User: The target is the ribonuclease P protein component of Xylella fastidiosa.

Target sequence: MNSCKRFPRSARICLPSEYYVAFEQGRRYSSVLLRLHHLPTSGPVRLGLVVSRRVDIRAVNRNRIKRALREVMRQIAYKLVPGDYVVVVRQTAKDVSNAELSVALLSLLRRIGALPLASIDNAMLPFFERNCSRK

Starting binder: LLRLFRKFKRILKKHDDFEIFIKISFYFVKTYKKAGPSKKNKKIARRMKKVMRSFAEQYGDDDGDFDVDGFDFDDTDVSGFNADGILDLA

Predicted starting complex, target first:
């Protein structure tokens, strides 16, 4: 009963060959909490999530992290540069909240140009600029 | 082939890393295809598949995030695979 909350099967990277190509040919980016591989394609946005036991030995907790990050990607997929995204959660994310992981993912996507800066901050930038100039 | 199977197990124990898992698994498939499907090699490949499934289970629990059967030793195309440096991890 989770159809409204999940990535469709076609939007998930499942095959070993697809992961291999993303790791070998994709652009690699790192932050403190996450490593991102982005393989630009002409196809839709697809997502692969990797959370090892070194982040958390309990499968329920690893799935909680995957679910949180999958939800972030689902919300912004229409704005993303097309292609395959493999997100590897680094062991530094142990005990980090879902909110912090979500912010880290968004920041990483913005920094690498996969998420246009204008599309995220357009509504907020005018408000900030307007407030500063009202004096 | 058997030496590679033993090296693969050692690499996975030393490096719990999904990217390494993917690369060494394709290296094994490439080596298997080069060696040919003898009766002995088929037995080793079945053992390797069990190891691959055991490792992969930690990544594909709820939503089918990874299909380990995509390492099909008979049908997987490995022509584009680059194995440089992977055995140095052992």
């Amino acid at each position: 009963m989770n159809s409204c909350k999940r990535f469709p099967r076609s939007a998930r990277i499942c095959l070993p060959s697809e992961y291999y190509v993303a790791f070998e040919q994709g652009r690699r980016y790192s932050s403190v909490l996450l490593r991102l591989h982005h393989l630009p394609t002409s196809g839709p946005v697809r997502l692969g999530l990797v959370v090892s036991r070194r982040v958390d030995i309990r499968a329920v907790n690893r799935n909680r992290i995957k679910r949180a990050l999958r939800e972030v990607m689902r919300q912004i997929a229409y704005k993303l540069v097309p292609g395959d995204y493999v997100v590897v959660v680094r062991q530094t994310a142990k005990d980090v909240s879902n909110a912090e992981l979500s912010v880290a993912l968004l920041s990483l996507l913005r920094r690498i140009g996969a998420l246009p800066l204008a599309s995220i901050d357009n509504a907020m930038l005018p408000f900030f600029e307007r407030n500063c100039s009202r004096k | 082939l058997l030496r590679l199977f033993r090296k693969f197990k050692r690499i996975l124990k030393k490096h719990d890393d999904f990217e390494i898992f993917i690369k060494i698994s394709f290296y094994f498939v490439k080596t298997y295809k080069k060696a040919g499907p003898s009766k002995k090699n088929k037995k080793i490949a079945r053992r390797m598949k069990k190891v691959m499934r055991s490792f992969a289970e930690q990544y594909g629990d709820d939503d089918g995030d990874f299909d380990v059967d995509g390492f099909d030793f008979d049908d997987t195309d490995v022509s584009g695979f680059n194995a440089d440096g992977i055995l140095d991890l052992a």

All structures and outcomes here come from computation, with nothing measured. What does the binder mutation D67N do?

Model: D67N is predicted to weaken binding, so the starting binder remains the working design. This loop position keeps its backbone hydrogen bond with target C14, but asparagine no longer rests against that residue, which may explain the loss.

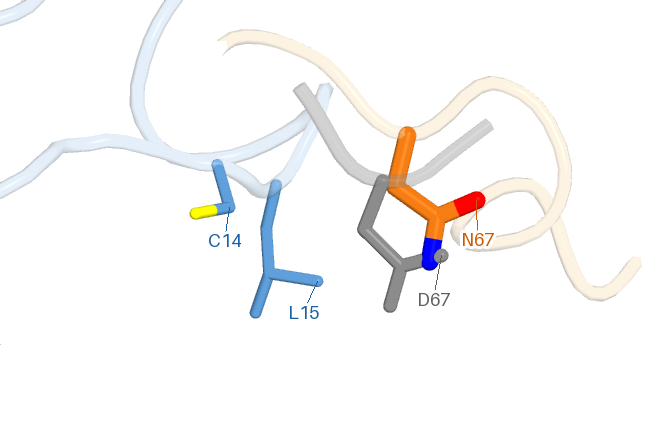
D67N beside target C14 and L15, with the old side chain gray, the new one orange and target residues blue. Each close-up shows one of several predicted models, with close polar atoms joined by dashes; some don't hold up in repeat predictions, and the text doesn't count them.

User: What about D16Q/E19W?

Model: Predicted affinity is far lower, and the candidate is dropped. In helix 2, tryptophan lies against target Y20, F23 and E24 but sacrifices the glutamate's salt bridges to target R28 and R35. Binder loop residue 16 also withdraws from target R54. Removing acids near arginines plausibly hurts, though neither mutation is isolated.

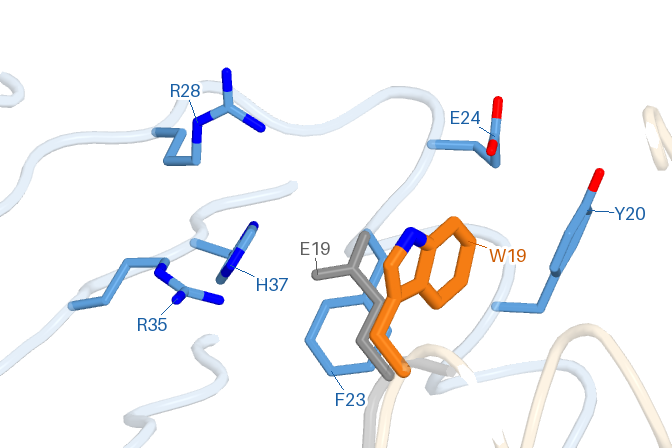
E19W among target Y20, F23, E24, R28 and R35.

User: How does Q58H/D61M/G70I fare?

Model: It is predicted to weaken binding and is set aside. Histidine in helix 3 hydrogen-bonds to target S52 and R53, while the loop's methionine and isoleucine reach target Y19 and L15. Binder Y59 loses packing against target V51 and S52, perhaps offsetting those gains.

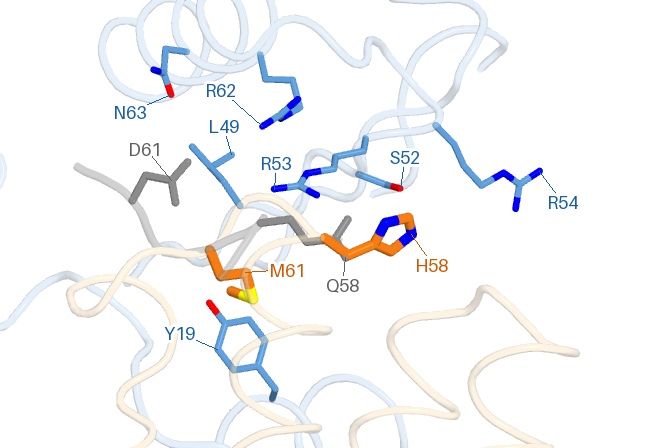
Q58H/D61M with target Y19, S52 and R53.

User: And Q58Y/D61L/D65E?

Model: Predicted affinity is higher, making this the working design. Tyrosine extends position 58's contact from target R53 to S52, and binder Y58 and Y59 gain backbone hydrogen bonds with target R53 and V51. Leucine only grazes the target, while glutamate preserves the loop's salt bridges to target K66 and R70. Credit belongs to the mutations as a group.

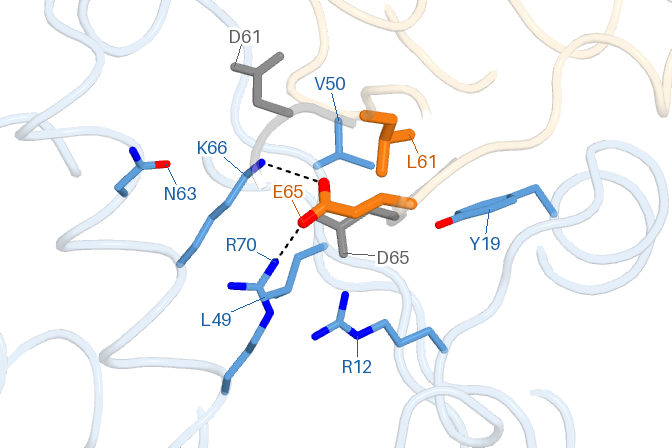
D61L/D65E near target Y19, L49, V50, K66 and R70.

User: What happens with Y58H/Y59H/D67V?

Model: Binding is predicted to weaken, so the tyrosines stay. Positions 59 and 67 retain their backbone bonds, but 58 loses its bond to target R53 and its contact with S52. Binder D62 also takes over E65's salt bridges to target K66 and R70.

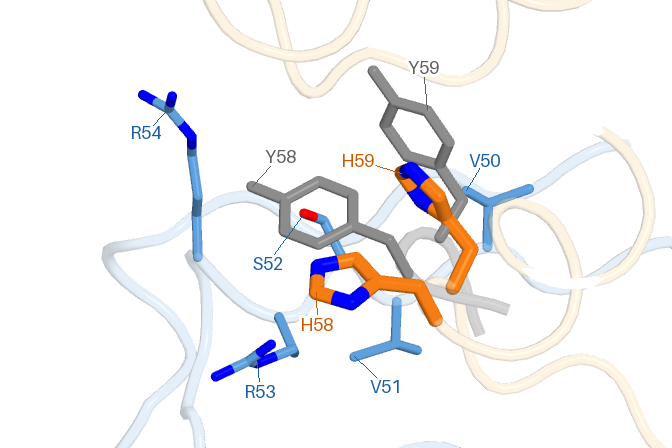
Y58H/Y59H along target V50 through R54.

User: What does E65D/G70I give?

Model: Lower predicted affinity, and neither mutation is kept. The shorter acid reaches target R70 but no longer K66. Isoleucine meets target L15, while binder F26 loses target P16 and binder D16 loses target R54.

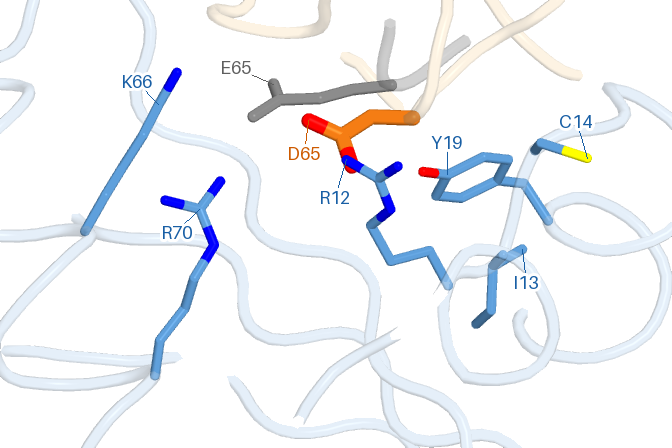
E65D near target Y19, K66 and R70.

User: And E65W alone?

Model: Predicted affinity is essentially unchanged, so glutamate stays. Tryptophan trades the salt bridges to target K66 and R70 for packing against F7, R12 and R70. Aromatic rings can lie flat on arginines, which may compensate for the missing charge.

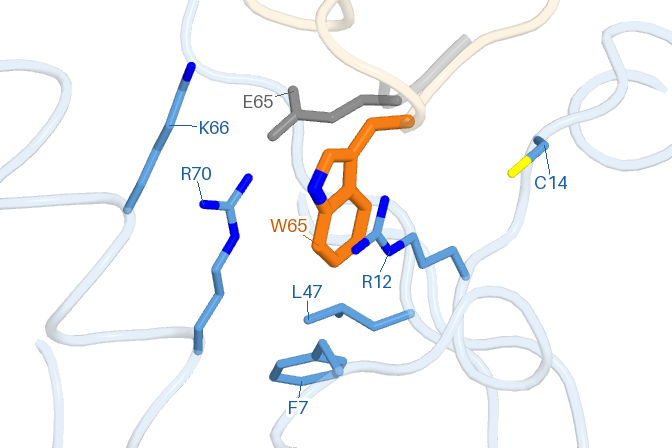
E65W among target F7, R12, K66 and R70.

User: How about I22V/T76E?

Model: This pair is predicted to strengthen binding and joins the working design. Valine in helix 2 keeps target Y19 and Y20 and adds F23, suggesting a comfortable fit among these rings. Binder loop position 76 has no lasting contact before or after, although its added charge could contribute.

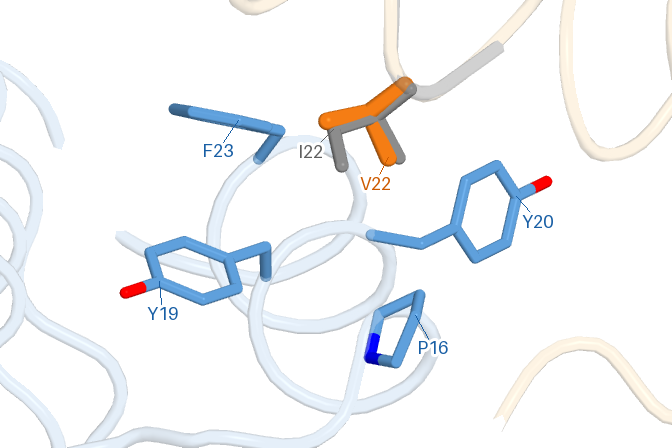
I22V against target P16, Y19, Y20 and F23.

User: What does F26Y do?

Model: Predicted affinity falls sharply, and the mutation is discarded. Phenylalanine in helix 2 covers target P16, S17 and Y20, whereas tyrosine retains only S17. The extra hydroxyl probably fits poorly against this largely nonpolar patch.

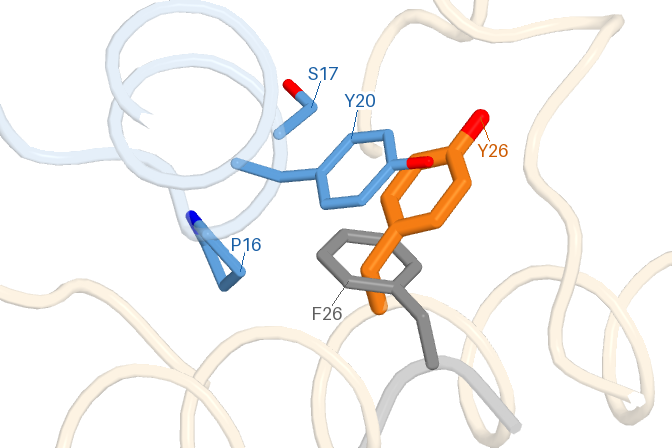
F26Y beside target P16, S17 and Y20.

User: And F21L/F26L?

Model: The candidate is predicted to weaken binding and is not adopted. Leucine at 26 still covers target P16, S17 and Y20, and binder position 21 stays off the interface. Binder D17 and E19 lose salt bridges to target R35 and R28, but the mutated residues' own contacts do not explain the decline.

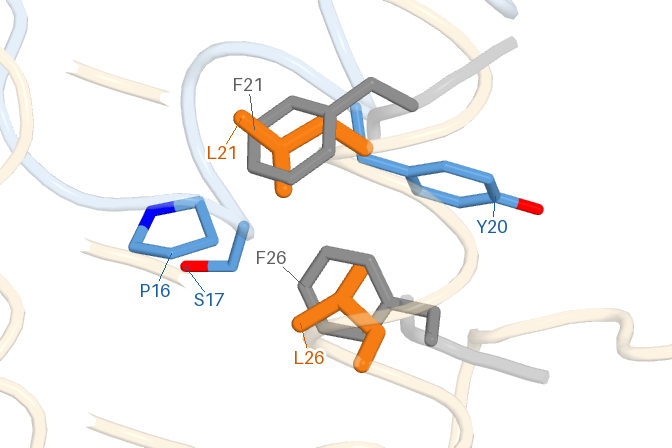
F21L/F26L with target P16, S17 and Y20.

User: What about Y58N/Y59F/L61N/E65D?

Model: Predicted affinity is much lower, leaving the working design as it is. Position 58 stops packing against target S52, 59 loses its backbone bond with target V51, and 61 gives up its glancing contacts. Aspartate preserves the glutamate's salt bridges, so the cost may lie with the other mutations.

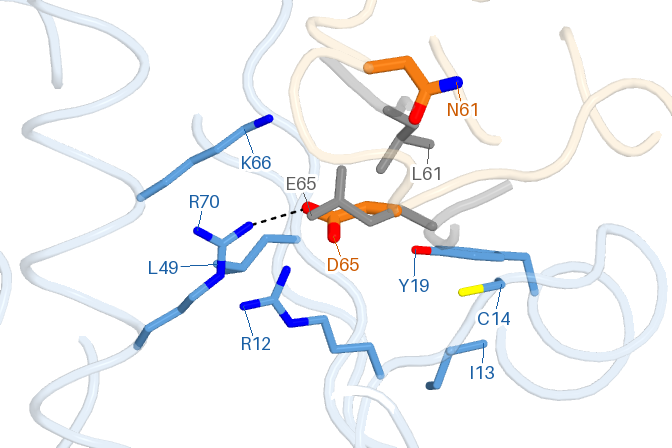
L61N/E65D near target R12, Y19, L49, K66 and R70.

User: How does F8L/F26L/D69N/G70I compare?

Model: It is predicted to strengthen binding and becomes the working design. Leucine at 26 again holds target P16, S17 and Y20, while binder V22 and F73 replace F71 against target P16. The new residues at 8 in helix 1 and at 69 and 70 in the loop make no persistent contact. Since F26L also appears in a losing candidate, it cannot take the credit alone.

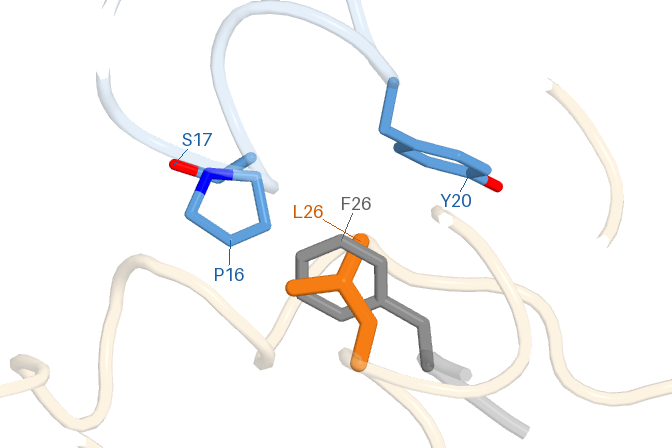
F26L against target P16, S17 and Y20.

User: And D16A/D62E/E65V/F73V?

Model: Binding is predicted to weaken greatly, so none is kept. Alanine loses the salt bridge to target R54, and valine at 65 exchanges those to target R12, K66 and R70 for contact with C14 and Y19. Position 73 shifts from target P16 to L15. Binder E62 pairs with target R12 and R70, apparently without making up the difference.

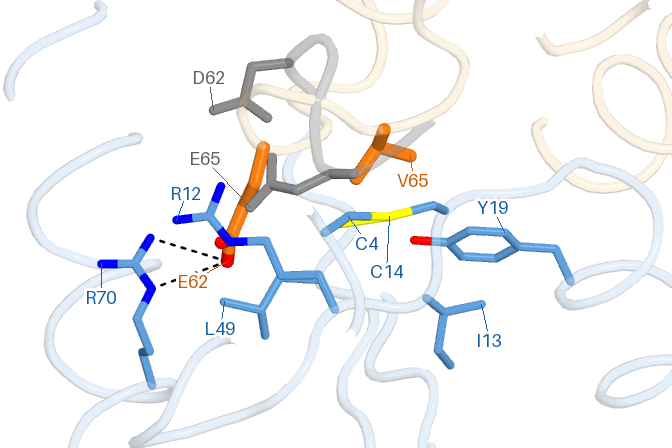
D62E/E65V among target R12, C14, Y19 and R70.

User: What comes of V22M/Y58H/Y59K/N82E?

Model: Predicted affinity drops steeply, and the candidate is rejected. It has no reliable modelled placement, so new contacts cannot be described. The replaced residues engage both the target's P16/Y19/Y20 patch and its V50 to R53 stretch, and disturbing both may be too much.

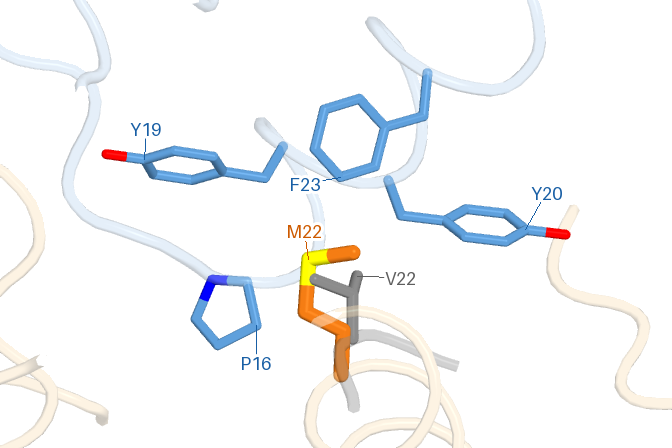
V22M with target P16, Y19, Y20 and F23.

User: How about V22P/D67W/D77K?

Model: This is predicted to weaken binding, so the working design stands. Proline adds target F23, tryptophan keeps target C14 and L15, and the loop lysine merely brushes target S17. Proline may distort helix 2, where neighbouring K23 loses its salt bridge to target E24.

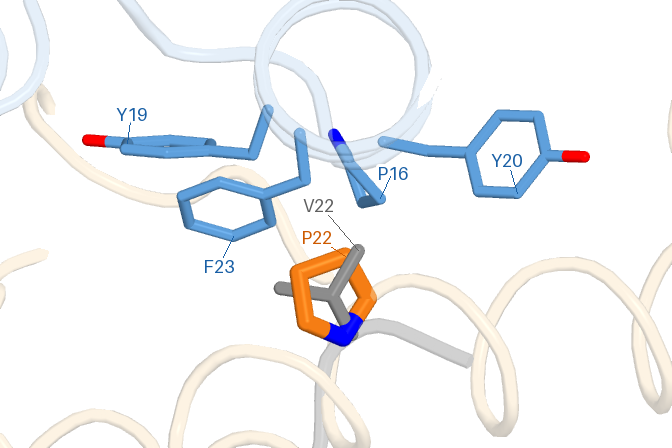
V22P beside target P16, Y19, Y20 and F23.

User: And A45I/Y58H/N69D?

Model: Predicted affinity is lower, and these mutations are left behind. Histidine hydrogen-bonds to target S52 where tyrosine packed, aspartate pairs with target K5, and position 45 in helix 3 remains out of contact. Binder V22 and F73 both lose target P16, possibly outweighing the polar gains.

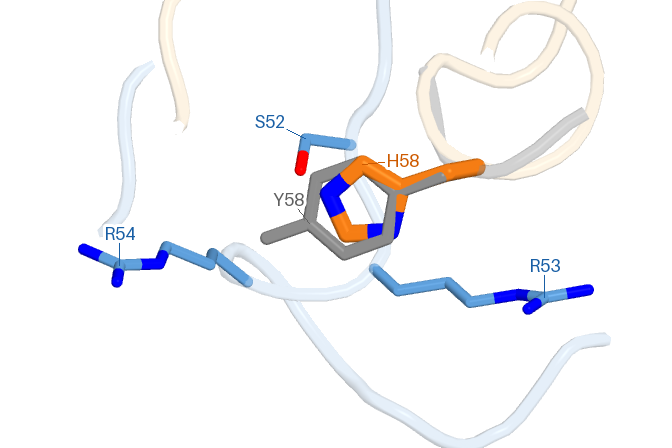
Y58H near target S52, R53 and R54.

User: What does K40R/E65D/D67N/I70F do?

Model: Predicted affinity stays about level, so nothing is carried forward. Aspartate keeps the salt bridge to target R12 but loses K66 and R70, while asparagine adds a hydrogen bond to target K5. These changes may cancel. Binder positions 40 and 70 form no stable contacts.

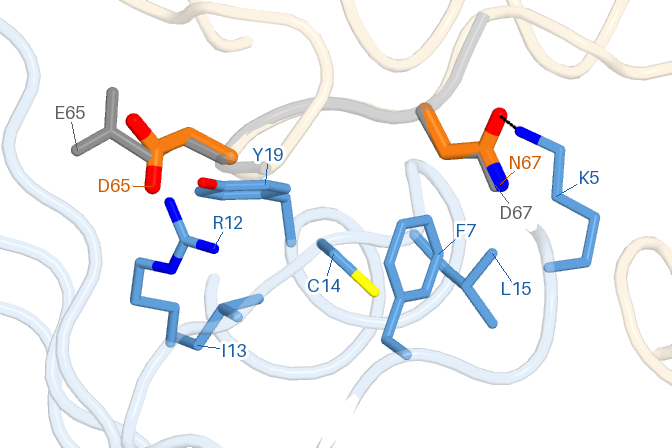
E65D/D67N with target K5, R12, C14, L15 and Y19.

User: And D67L?

Model: D67L is predicted to strengthen binding slightly and enters the working design. Leucine preserves the backbone bond with target C14 and the contact with L15, a neighbour that may prefer a nonpolar partner. Binder E19 regains its salt bridge to target R35, while binder E65 loses that to target K66.

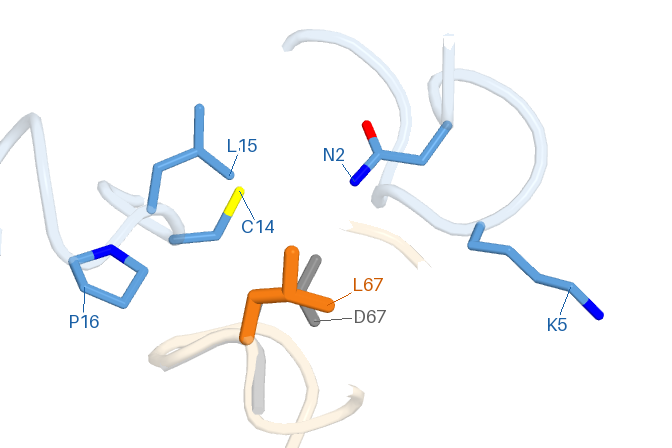
D67L beside target K5, C14 and L15.

User: Which design is best overall?

Model: The working design, carrying F8L/I22V/F26L/Q58Y/D61L/D65E/D67L/D69N/G70I/T76E, has far higher predicted affinity than the start and a confidently modelled interface.

Final sequence: LLRLFRKLKRILKKHDDFEIFVKISLYFVKTYKKAGPSKKNKKIARRMKKVMRSFAEYYGLDDGEFLVNIFDFDDEDVSGFNADGILDLA

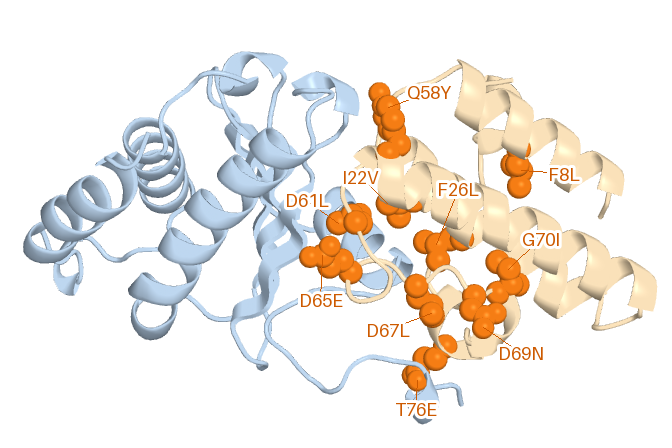
The final complex, with the target pale blue, the binder pale orange and side chains that differ from the start as orange spheres.

User: What does this target want from a binder?

Model: The predictions favor nonpolar coverage of target P16, Y19, Y20 and F23, supplied by binder F18, V22 and L26 in helix 2 and loop residues F66, F73 and F81. They also favor tyrosines at binder 58 and 59, lying along target V50 to R53 with backbone hydrogen bonds. At binder 67, whose backbone pairs with target C14, leucine has a small edge.

Around this core, acids meet the target's arginines: binder D16 with R54, E19 with R28 and R35, and E65 with R12 and R70. Tryptophan serves about equally well at 65.

The clearest things to avoid are tyrosine at binder 26 and D67N on its own. Proline at 22, replacing the tyrosines at 58 and 59, and removing the acids at 16 and 19 also accompany lower predicted affinity, though always alongside other mutations.